A phenylalanine surrounded by aliphatic and small polar side chains marks the largely β-stranded site studied here on a defensin-like protein from Kalanchoe fedtschenkoi. The binder was a 125-residue nanobody, numbered sequentially, as was the target. All structures and binding outcomes were computed, and none was tested by experiment.

Target sequence: MSYARKMCTLGIGVCGDNCNSLCKQQNPESEGYCNTDTQIPLCFCVYPCGPPDPPPTCRGGTGACDACGDPCCNERCARSYPGGTGACELVYSGVSGCYCYYPC

Starting nanobody: QVQLVESGGGSVQAGGSLRLSCVASGDISNIFVMGWFRQAPGKEREGVAALNRANGAPYYADSVKGRFTVSLDNAKNTVYLQMNSLKPEDTALYYCAAFQRVYGEYSGKGPEIYWGQGTQVTVSA

A model of the two together, with the target as the first chain:
Amino acid sequence: MSYARKMCTLGIGVCGDNCNSLCKQQNPESEGYCNTDTQIPLCFCVYPCGPPDPPPTCRGGTGACDACGDPCCNERCARSYPGGTGACELVYSGVSGCYCYYPC
Amino acid sequence: QVQLVESGGGSVQAGGSLRLSCVASGDISNIFVMGWFRQAPGKEREGVAALNRANGAPYYADSVKGRFTVSLDNAKNTVYLQMNSLKPEDTALYYCAAFQRVYGEYSGKGPEIYWGQGTQVTVSA
């Protein structure tokens, strides 16, 4: 089961050519559309109104891997970044880099 | 609840003018658009003119542009329709309408509409 961010709507008036831009001026995350079901075109803004999305995960290199490999890379990333993990990733033939993944 | 009371209808010869009024009362704090519809015998009801309560931006049906003017007196909660250069095809029952602001979880439904009783406009050749 995935979480879908709750969407809300606000009617702002009769619809003109600028409905979407008016909606974005009030809330950059909103999208405007004209509803014509009532035979009078009305501008509605639809926008997220639930909790914000989780923070993204960032990736960063921390140098070459040594003979210890993944366990040492992971420990290095955990020390470097709160919540960080890491793994050795092949950069080119015979050379691996330690890459960290961390909440940002 | 919202109550809408129209007035100003009547009979006029082609080329004449009439001014319709609609007084809104009750719980009007969430009304964001007010306007006018009309229905001629044997036809479906059609939107005529409307405006935003907040900034007065108007809408007009193509058939009435340049002849009709919608306006609002916020102090009296009254919307007007000034009808000039009337034609026999403008003959209809004219309804005041108030559109309740849609706010909250998106459902895809349009706004709730409150309707007046209608006022008759008859334009003779």

In the starting model, CDR3 ran along target residues K6 to G11, forming backbone hydrogen bonds, and reached the phenylalanine, F44. CDR1 covered target G11 to V14 and L42, while CDR2 and the framework gathered around target I40. Each mutant was built from and compared with the running best, initially this design. All mutations were in the nanobody.

## Mutant 1: Y59R/F99W

Y59 in CDR2 lay against target V14, I40 and P41, and F99 in CDR3 against target T38, I40 and L42. The pair of mutations was predicted to impair binding severely. No reliable complex emerged. Either a charge or a larger ring may have disturbed the nonpolar surface around I40.

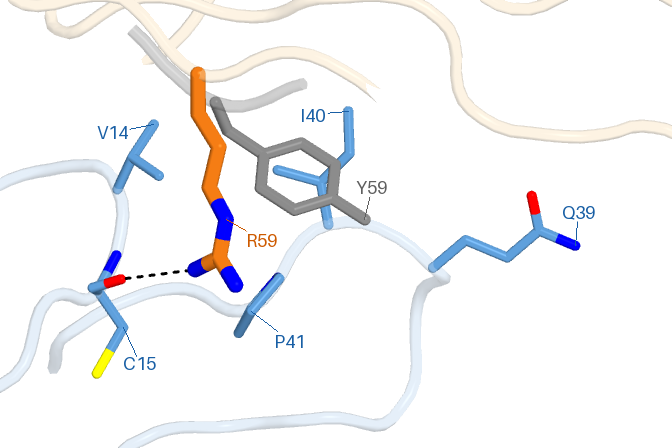
Y59R near target V14, I40 and P41, with the old side chain gray, the new one orange and target residues blue. Here and below, any dashes link polar atoms that lie close in one sampled model; the description keeps to bonds found in a majority of the models.

## Mutant 2: A50R/Y106K

A50 in CDR2 touched target I40. Y106 in CDR3 covered target M7, C8, T9 and V46 and shared a backbone hydrogen bond with M7. Predicted binding was greatly impaired, and the mutant could not be placed with confidence. Both mutations put long cations at largely nonpolar contacts, so either could have been responsible.

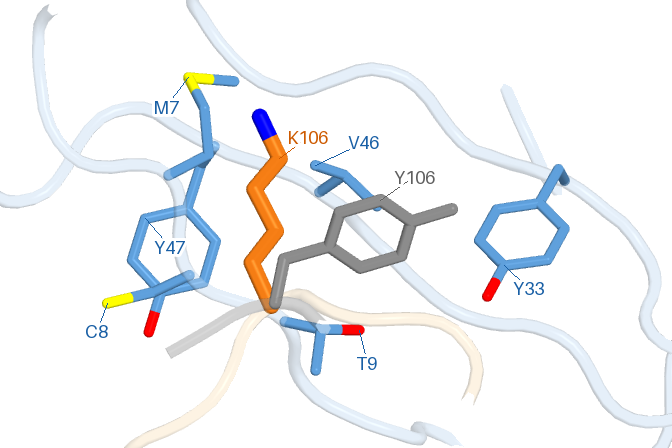
Y106K, overlaid on the earlier pose, beside target M7, C8, T9 and V46.

## Mutant 3: N52V

N52 in CDR2 rested on target G13 and hydrogen-bonded to the backbone of target V14. Valine was predicted to impair binding. The pose became uncertain, plausibly because a hydrocarbon side chain cannot satisfy exposed backbone groups. The starting design remained the running best.

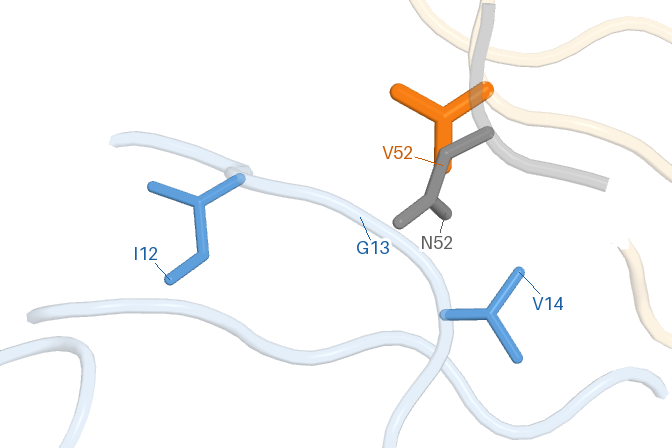
N52V beside target I12, G13 and V14.

## Mutant 4: P111F/I113L

In CDR3, P111 contacted target T38, L42 and F44, and I113 contacted T38. Together the mutations were predicted to improve binding, and both were carried forward. F111 kept the proline's partners, whereas L113 only grazed T38. Binder F32 gained F44, binder V102 lost both F44 and its backbone bond to target G11, and the hydrogen bond from binder N52 moved to the target I12 backbone. The larger ring may have filled the hydrophobic patch better, although this mutant did not isolate it.

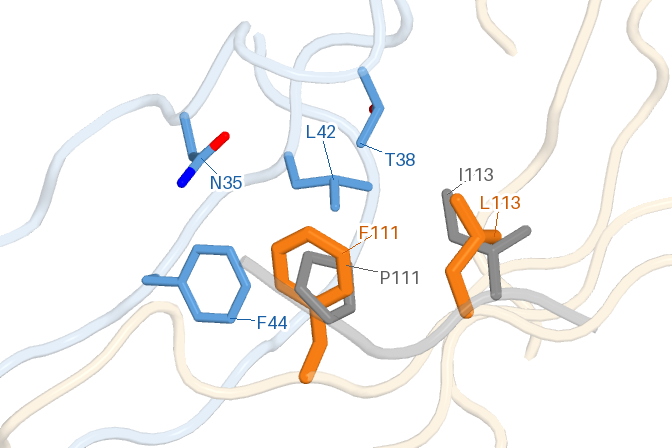
P111F/I113L with target N35, T38, L42 and F44.

## Mutant 5: G110E

G110 in CDR3 made only marginal contact with target T9 and F44. Glutamate improved predicted binding, giving a new running best. It lay against target Y33 and F44 and hydrogen-bonded to Y33 and N35. A side chain here apparently engaged surface that glycine had left unused.

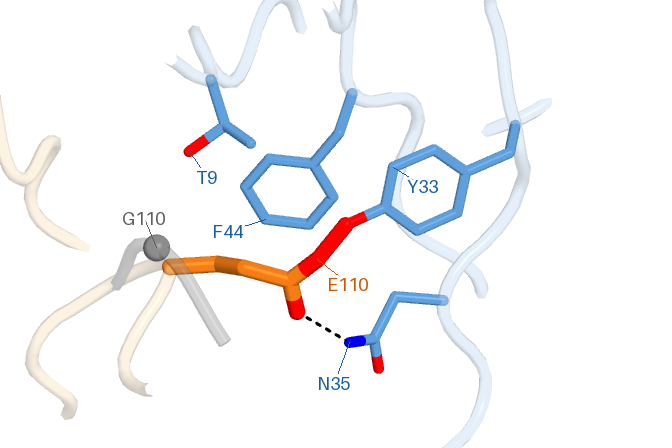
G110E among target T9, Y33, N35 and F44.

## Mutant 6: F111M

F111 sat on target T38, L42 and F44. Methionine was predicted to leave binding essentially unchanged and was not adopted. It retained L42 and F44 but not T38. Binder E110 lost its packing against target Y33, while binder R101 reached target L10. A flexible hydrophobic side chain seemed an adequate substitute for the ring.

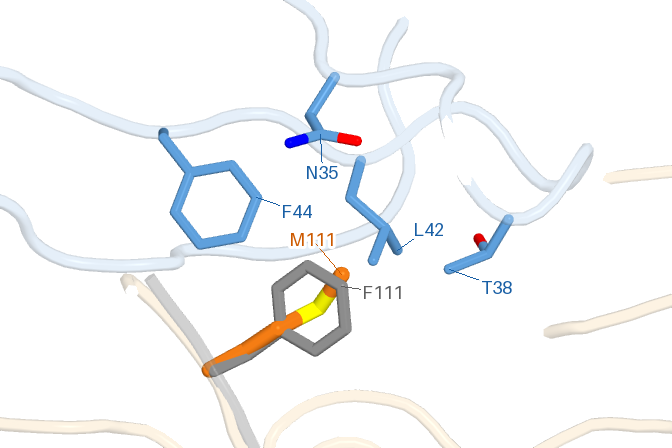
M111 in place of F111, near target T38, L42 and F44.

## Mutant 7: V102L

V102 in CDR3 by now only brushed target T9. No appreciable change in binding was predicted for leucine, and valine stayed. The longer side chain was just as peripheral, which probably explained the indifference.

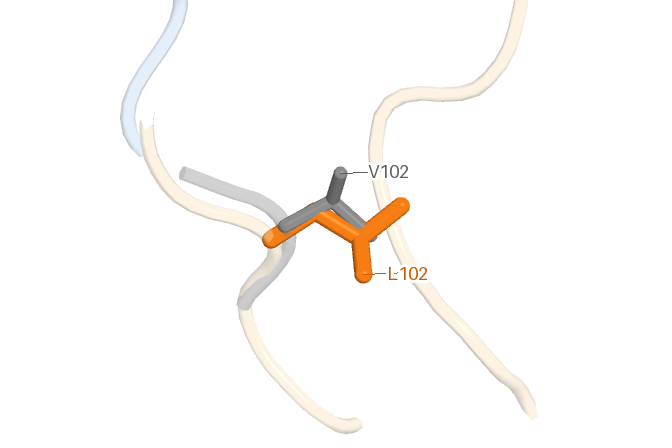
V102L, with no target residue near enough to be drawn.

## Mutant 8: F111Y

This mutation added a hydroxyl to the ring lying on target T38, L42 and F44. Predicted binding stayed about the same, so phenylalanine was kept. Tyrosine had the same partners and no new hydrogen bond, suggesting that the nonpolar part of the side chain was what mattered.

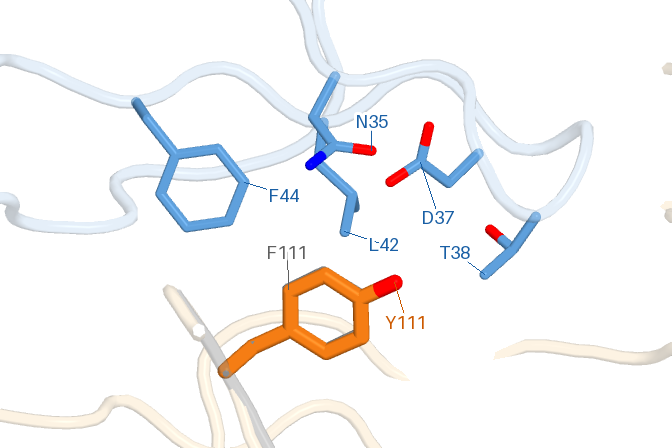
F111Y next to target N35, D37, T38, L42 and F44.

## Mutant 9: L51Q/F99V

L51 in CDR2 skimmed target V14, while F99 contacted target T38 and L42. The combination was predicted to impair binding and was dropped. Q51 had no persistent partner, V99 reached only L42, and binder E110 lost its hydrogen bond to target N35. Reduced bulk at 99 may have loosened the interface, or the polar residue at 51 may have unsettled CDR2.

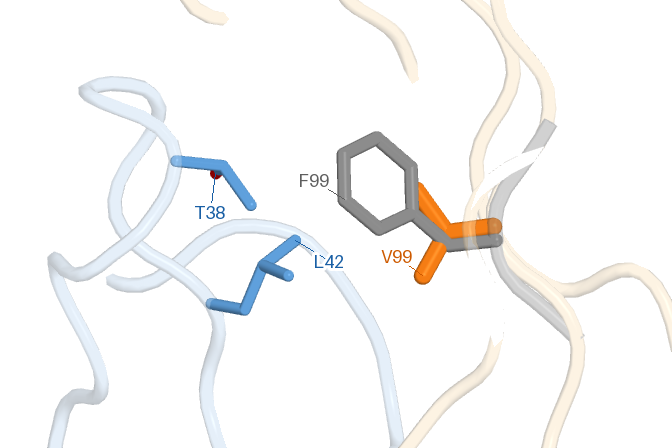
F99V opposite target T38 and L42.

## Mutant 10: N52T

In the running best, N52 touched target G13 and hydrogen-bonded to the backbone of target I12. Binding was predicted to improve with threonine, which was carried forward. T52 stayed on G13 and bonded to the target V14 backbone instead. Threonine has nearly the shape of the valine in mutant 3, so the contrast pointed to its hydroxyl. Its advantage over asparagine may have come from a shorter, less flexible side chain.

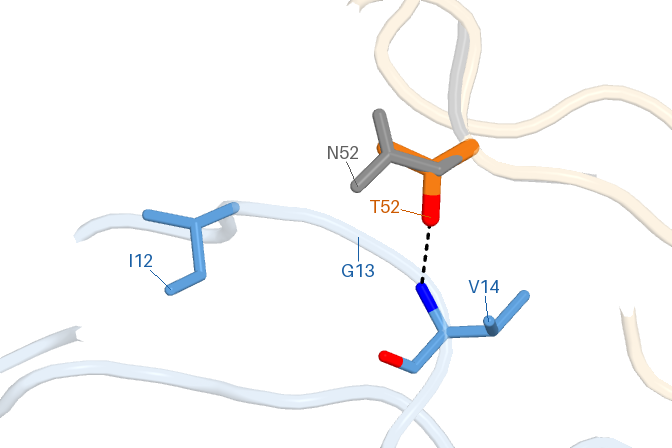
N52T along target I12, G13 and V14.

## Mutant 11: V33M/E110H

V33 in CDR1 covered target G13, V14 and L42. E110 lay on target Y33 and F44, with hydrogen bonds to Y33 and N35. A large impairment of binding was predicted, and neither mutation was kept. M33 additionally reached target I40. H110 touched target T9 and F44 and bonded to Y33, but not N35. Binder F32 lost target L42 and F44, and binder Y59 lost a hydrogen bond to the target Q39 backbone. Crowding by methionine could have displaced these neighbors, outweighing new CDR3 contacts, but histidine could not be excluded as the cause.

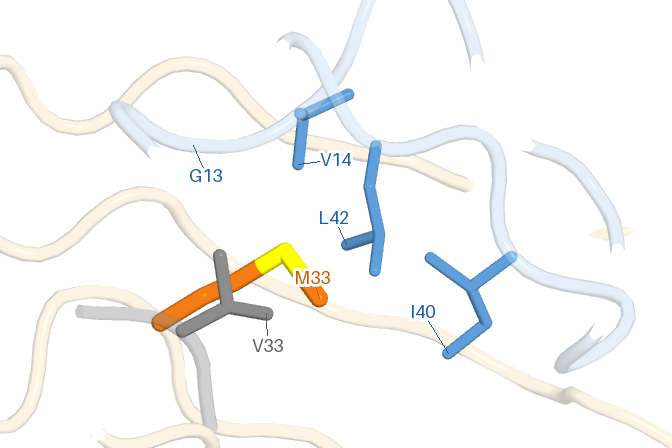
V33M against target G13, V14, I40 and L42.

## Mutant 12: A50L/A57S

In CDR2, A50 met target I40 and A57 lightly touched target V14. These mutations impaired predicted binding and were discarded. Both positions kept their partners, but binder F32, F37 and G47 lost contact with target L42, T38 and Q39, respectively. Binder E110 also came near the like-charged target D37. Leucine may have been too large for the space beside I40, though serine's share was unresolved.

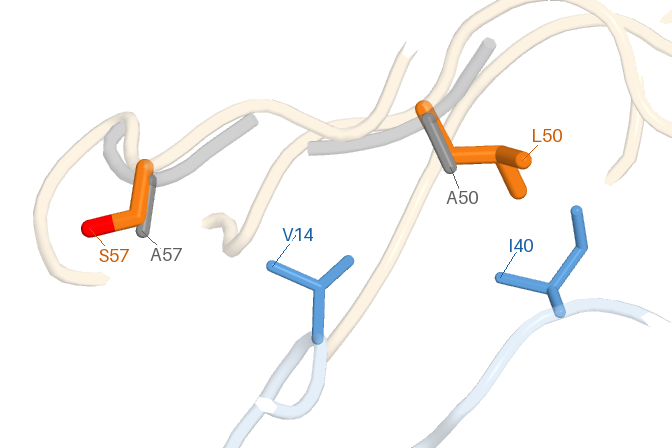
A50L/A57S with target V14 and I40.

## Mutant 13: P58H

P58 in CDR2 was barely within reach of target V14. Histidine was predicted to have little effect on binding and was not retained. It remained at the margin, and the loss of binder F32's contact with target L42 and binder G47's backbone bond to target Q39 appeared tolerable.

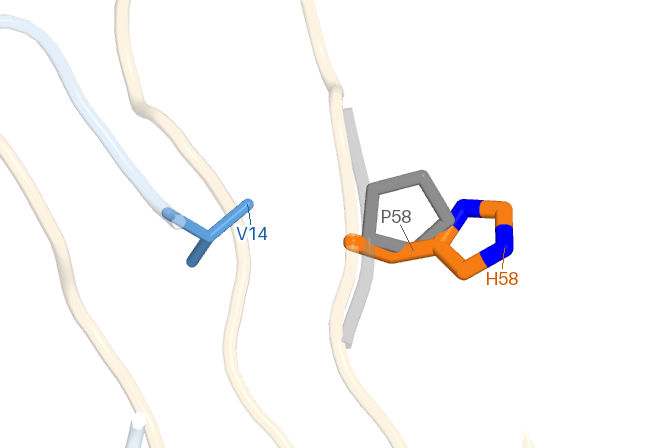
P58H near target V14.

## Mutant 14: Y103I/E110W

Y103 in CDR3 leaned on target L10, while E110 engaged target Y33, N35 and F44. The double mutant was predicted to improve binding and became the running best. W110 spread across target T9, Y33, N35, F44 and V46. I103 made no lasting contact, binder R101 took up L10, and binder F99 left target T38. Broad coverage by the indole plausibly outweighed the lost glutamate hydrogen bonds, but neither mutation was tried alone.

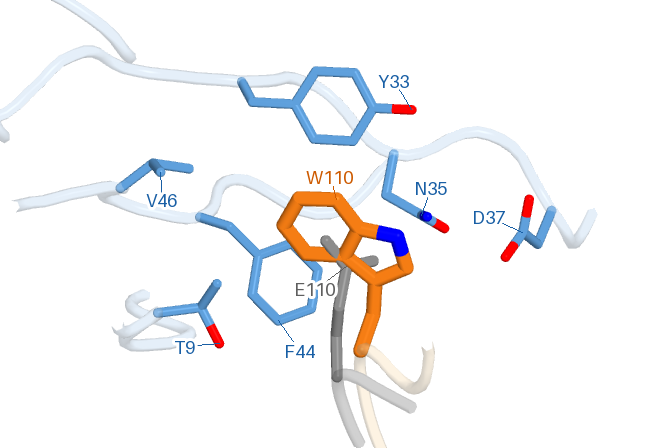
E110W over target T9, Y33, N35, F44 and V46.

## Mutant 15: A57S/L113Y

A57 and L113 lay at the fringe, just touching target V14 and T38, respectively. Their joint replacement was predicted to impair binding, leaving the running best in place. S57 remained marginal and Y113 had no stable partner. Binder W110 lost target N35, while binder F99 regained T38. These small shifts offered no clear explanation.

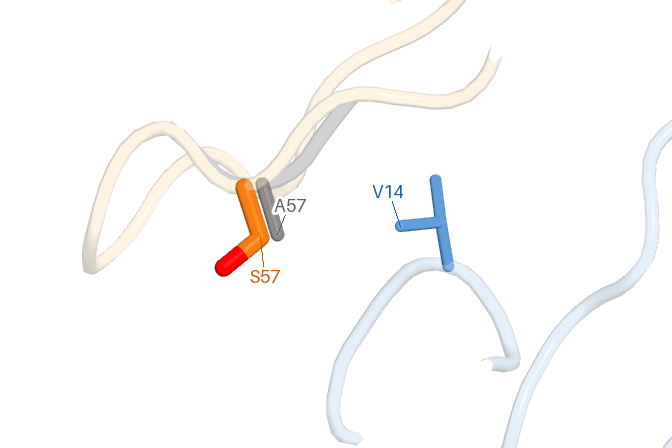
A57S beside target V14.

## Mutant 16: W110E/F111P

W110 covered target T9, Y33, N35, F44 and V46, and F111 covered target T38, L42 and F44. Restoring these earlier residues sharply impaired predicted binding, and the mutant was set aside. E110 found no consistent partner, P111 held only F44, and binder G47 and Y59 lost their hydrogen bonds to target Q39. Glutamate had made good contacts alongside F111, so its usefulness may have depended on that neighbor.

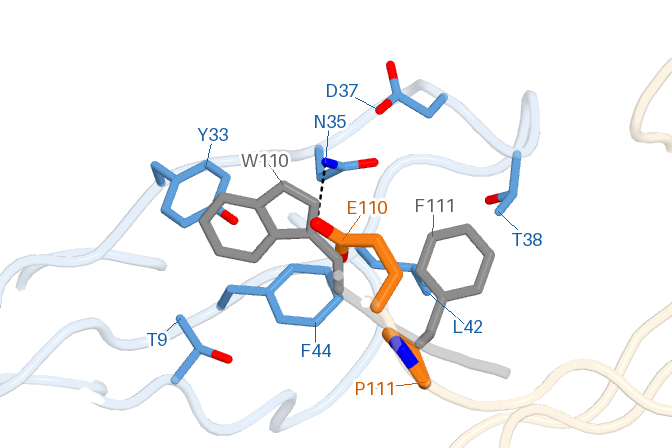
W110E/F111P facing target T9, Y33, N35, T38, L42 and F44.

## Mutant 17: P58L/G104L

P58 grazed target V14, and G104 in CDR3 grazed target C8 and T9. The mutations were predicted to impair binding greatly and were not kept. L58 stayed peripheral and L104 made no sustained contact. Binder E105 lost target K6, and binder Y106 lost its backbone bond to target M7. Since position 58 had tolerated histidine, the likelier cause was that the loop needed glycine's small size or flexibility to follow the target strand.

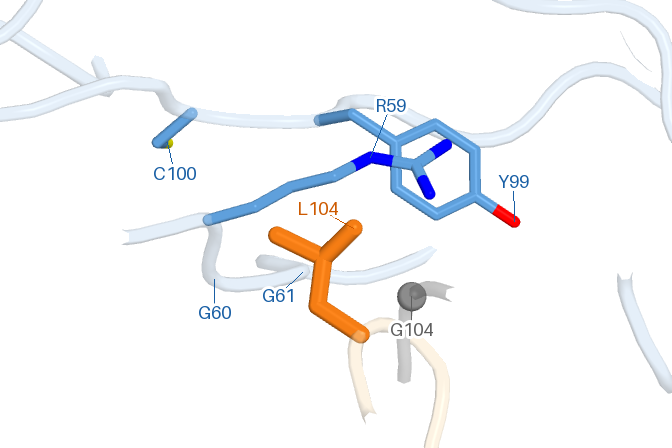
G104L, with the old binder overlaid on the new pose and target R59, G60, G61, Y99 and C100 drawn.

## Mutant 18: V33I/Y59R

V33 contacted target G13, V14 and L42. Y59 rested on target V14, I40 and P41 and hydrogen-bonded to the target Q39 backbone. Predicted binding was severely impaired, and both mutations were rejected. I33 kept valine's partners, but R59 gave up I40 and Q39 and bonded to the target C15 backbone. Binder F32 and F37 lost target L42 and T38, respectively. Together with mutant 1, this suggested that arginine was a poor substitute for the ring, although it was never tested alone.

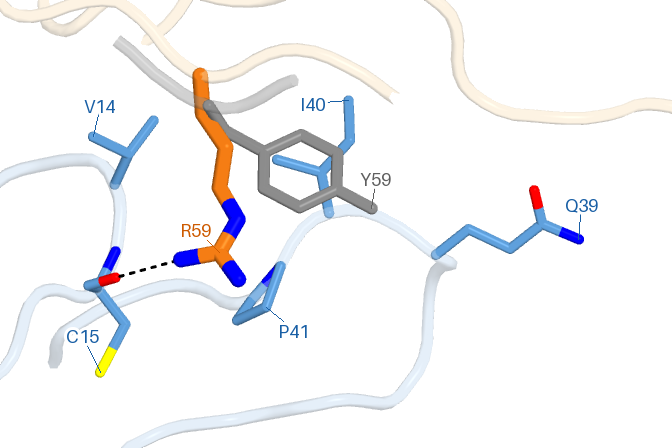
Y59R among target V14, C15, Q39, I40 and P41.

## Mutant 19: A57R

A57 made only slight contact with target V14. Arginine was predicted to be roughly neutral for binding and was not adopted. It lay along V14 and hydrogen-bonded to target N18. Such contacts at the rim may barely repay the cost of desolvating and ordering a long, charged side chain.

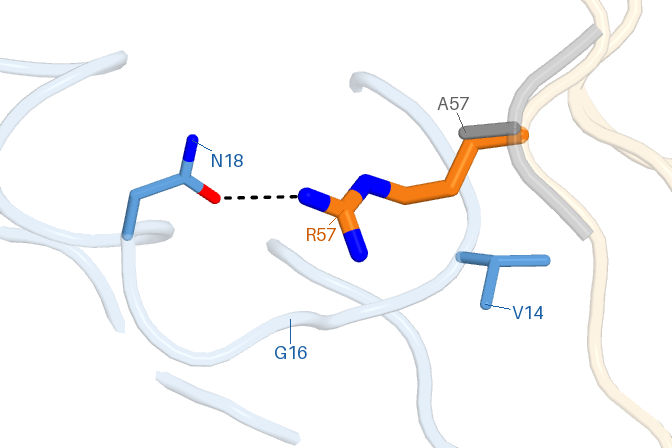
A57R with target V14, G16 and N18.

## Final design and preferences of the target

The best design overall was mutant 14, which differed from the start by N52T/Y103I/G110W/P111F/I113L. Its modelled interface was confident, and its predicted binding was greatly improved.

Final sequence: QVQLVESGGGSVQAGGSLRLSCVASGDISNIFVMGWFRQAPGKEREGVAALTRANGAPYYADSVKGRFTVSLDNAKNTVYLQMNSLKPEDTALYYCAAFQRVIGEYSGKWFELYWGQGTQVTVSA

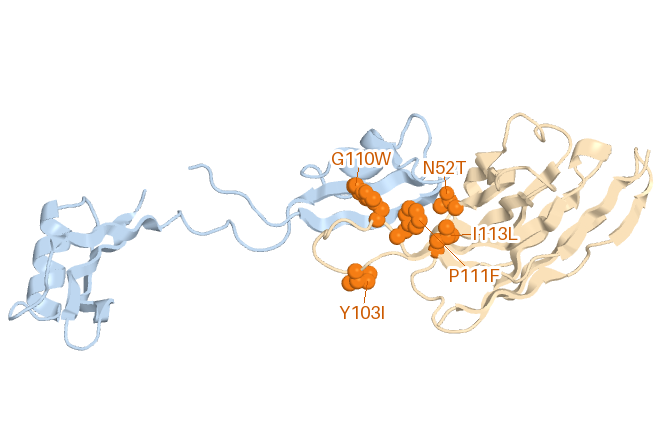
The final complex, with the target pale blue, the binder pale orange and side chains that differ from the start as orange spheres.

The predictions favored large side chains from CDR3 around target F44. At binder position 110, glutamate was preferred to glycine, and the best design placed tryptophan across target T9, Y33, N35, F44 and V46. Position 111 suited a sizeable hydrophobic residue over target L42 and F44, with phenylalanine, tyrosine and methionine about equivalent. Position 52 favored a small hydrogen-bonding residue, best threonine, facing the target backbone at G13 and V14.

The favored designs also kept binder F32, Y59 and F99 as aromatic cover for the surface around target V14, I40 and L42, with compact V33 and A50 among them. They retained G104 and the backbone pairing of Y106 with target M7. Evidence for these choices came from modelled contacts and paired mutations, and was therefore less direct.

On these predictions, the changes to avoid were valine at 52 and, more tentatively, positive charge at 50, 59 or 106, extra bulk at 33, 50 or 104, resizing F99 and returning to proline at 111. Single mutations at the peripheral positions 57, 58 and 102 brought no predicted benefit.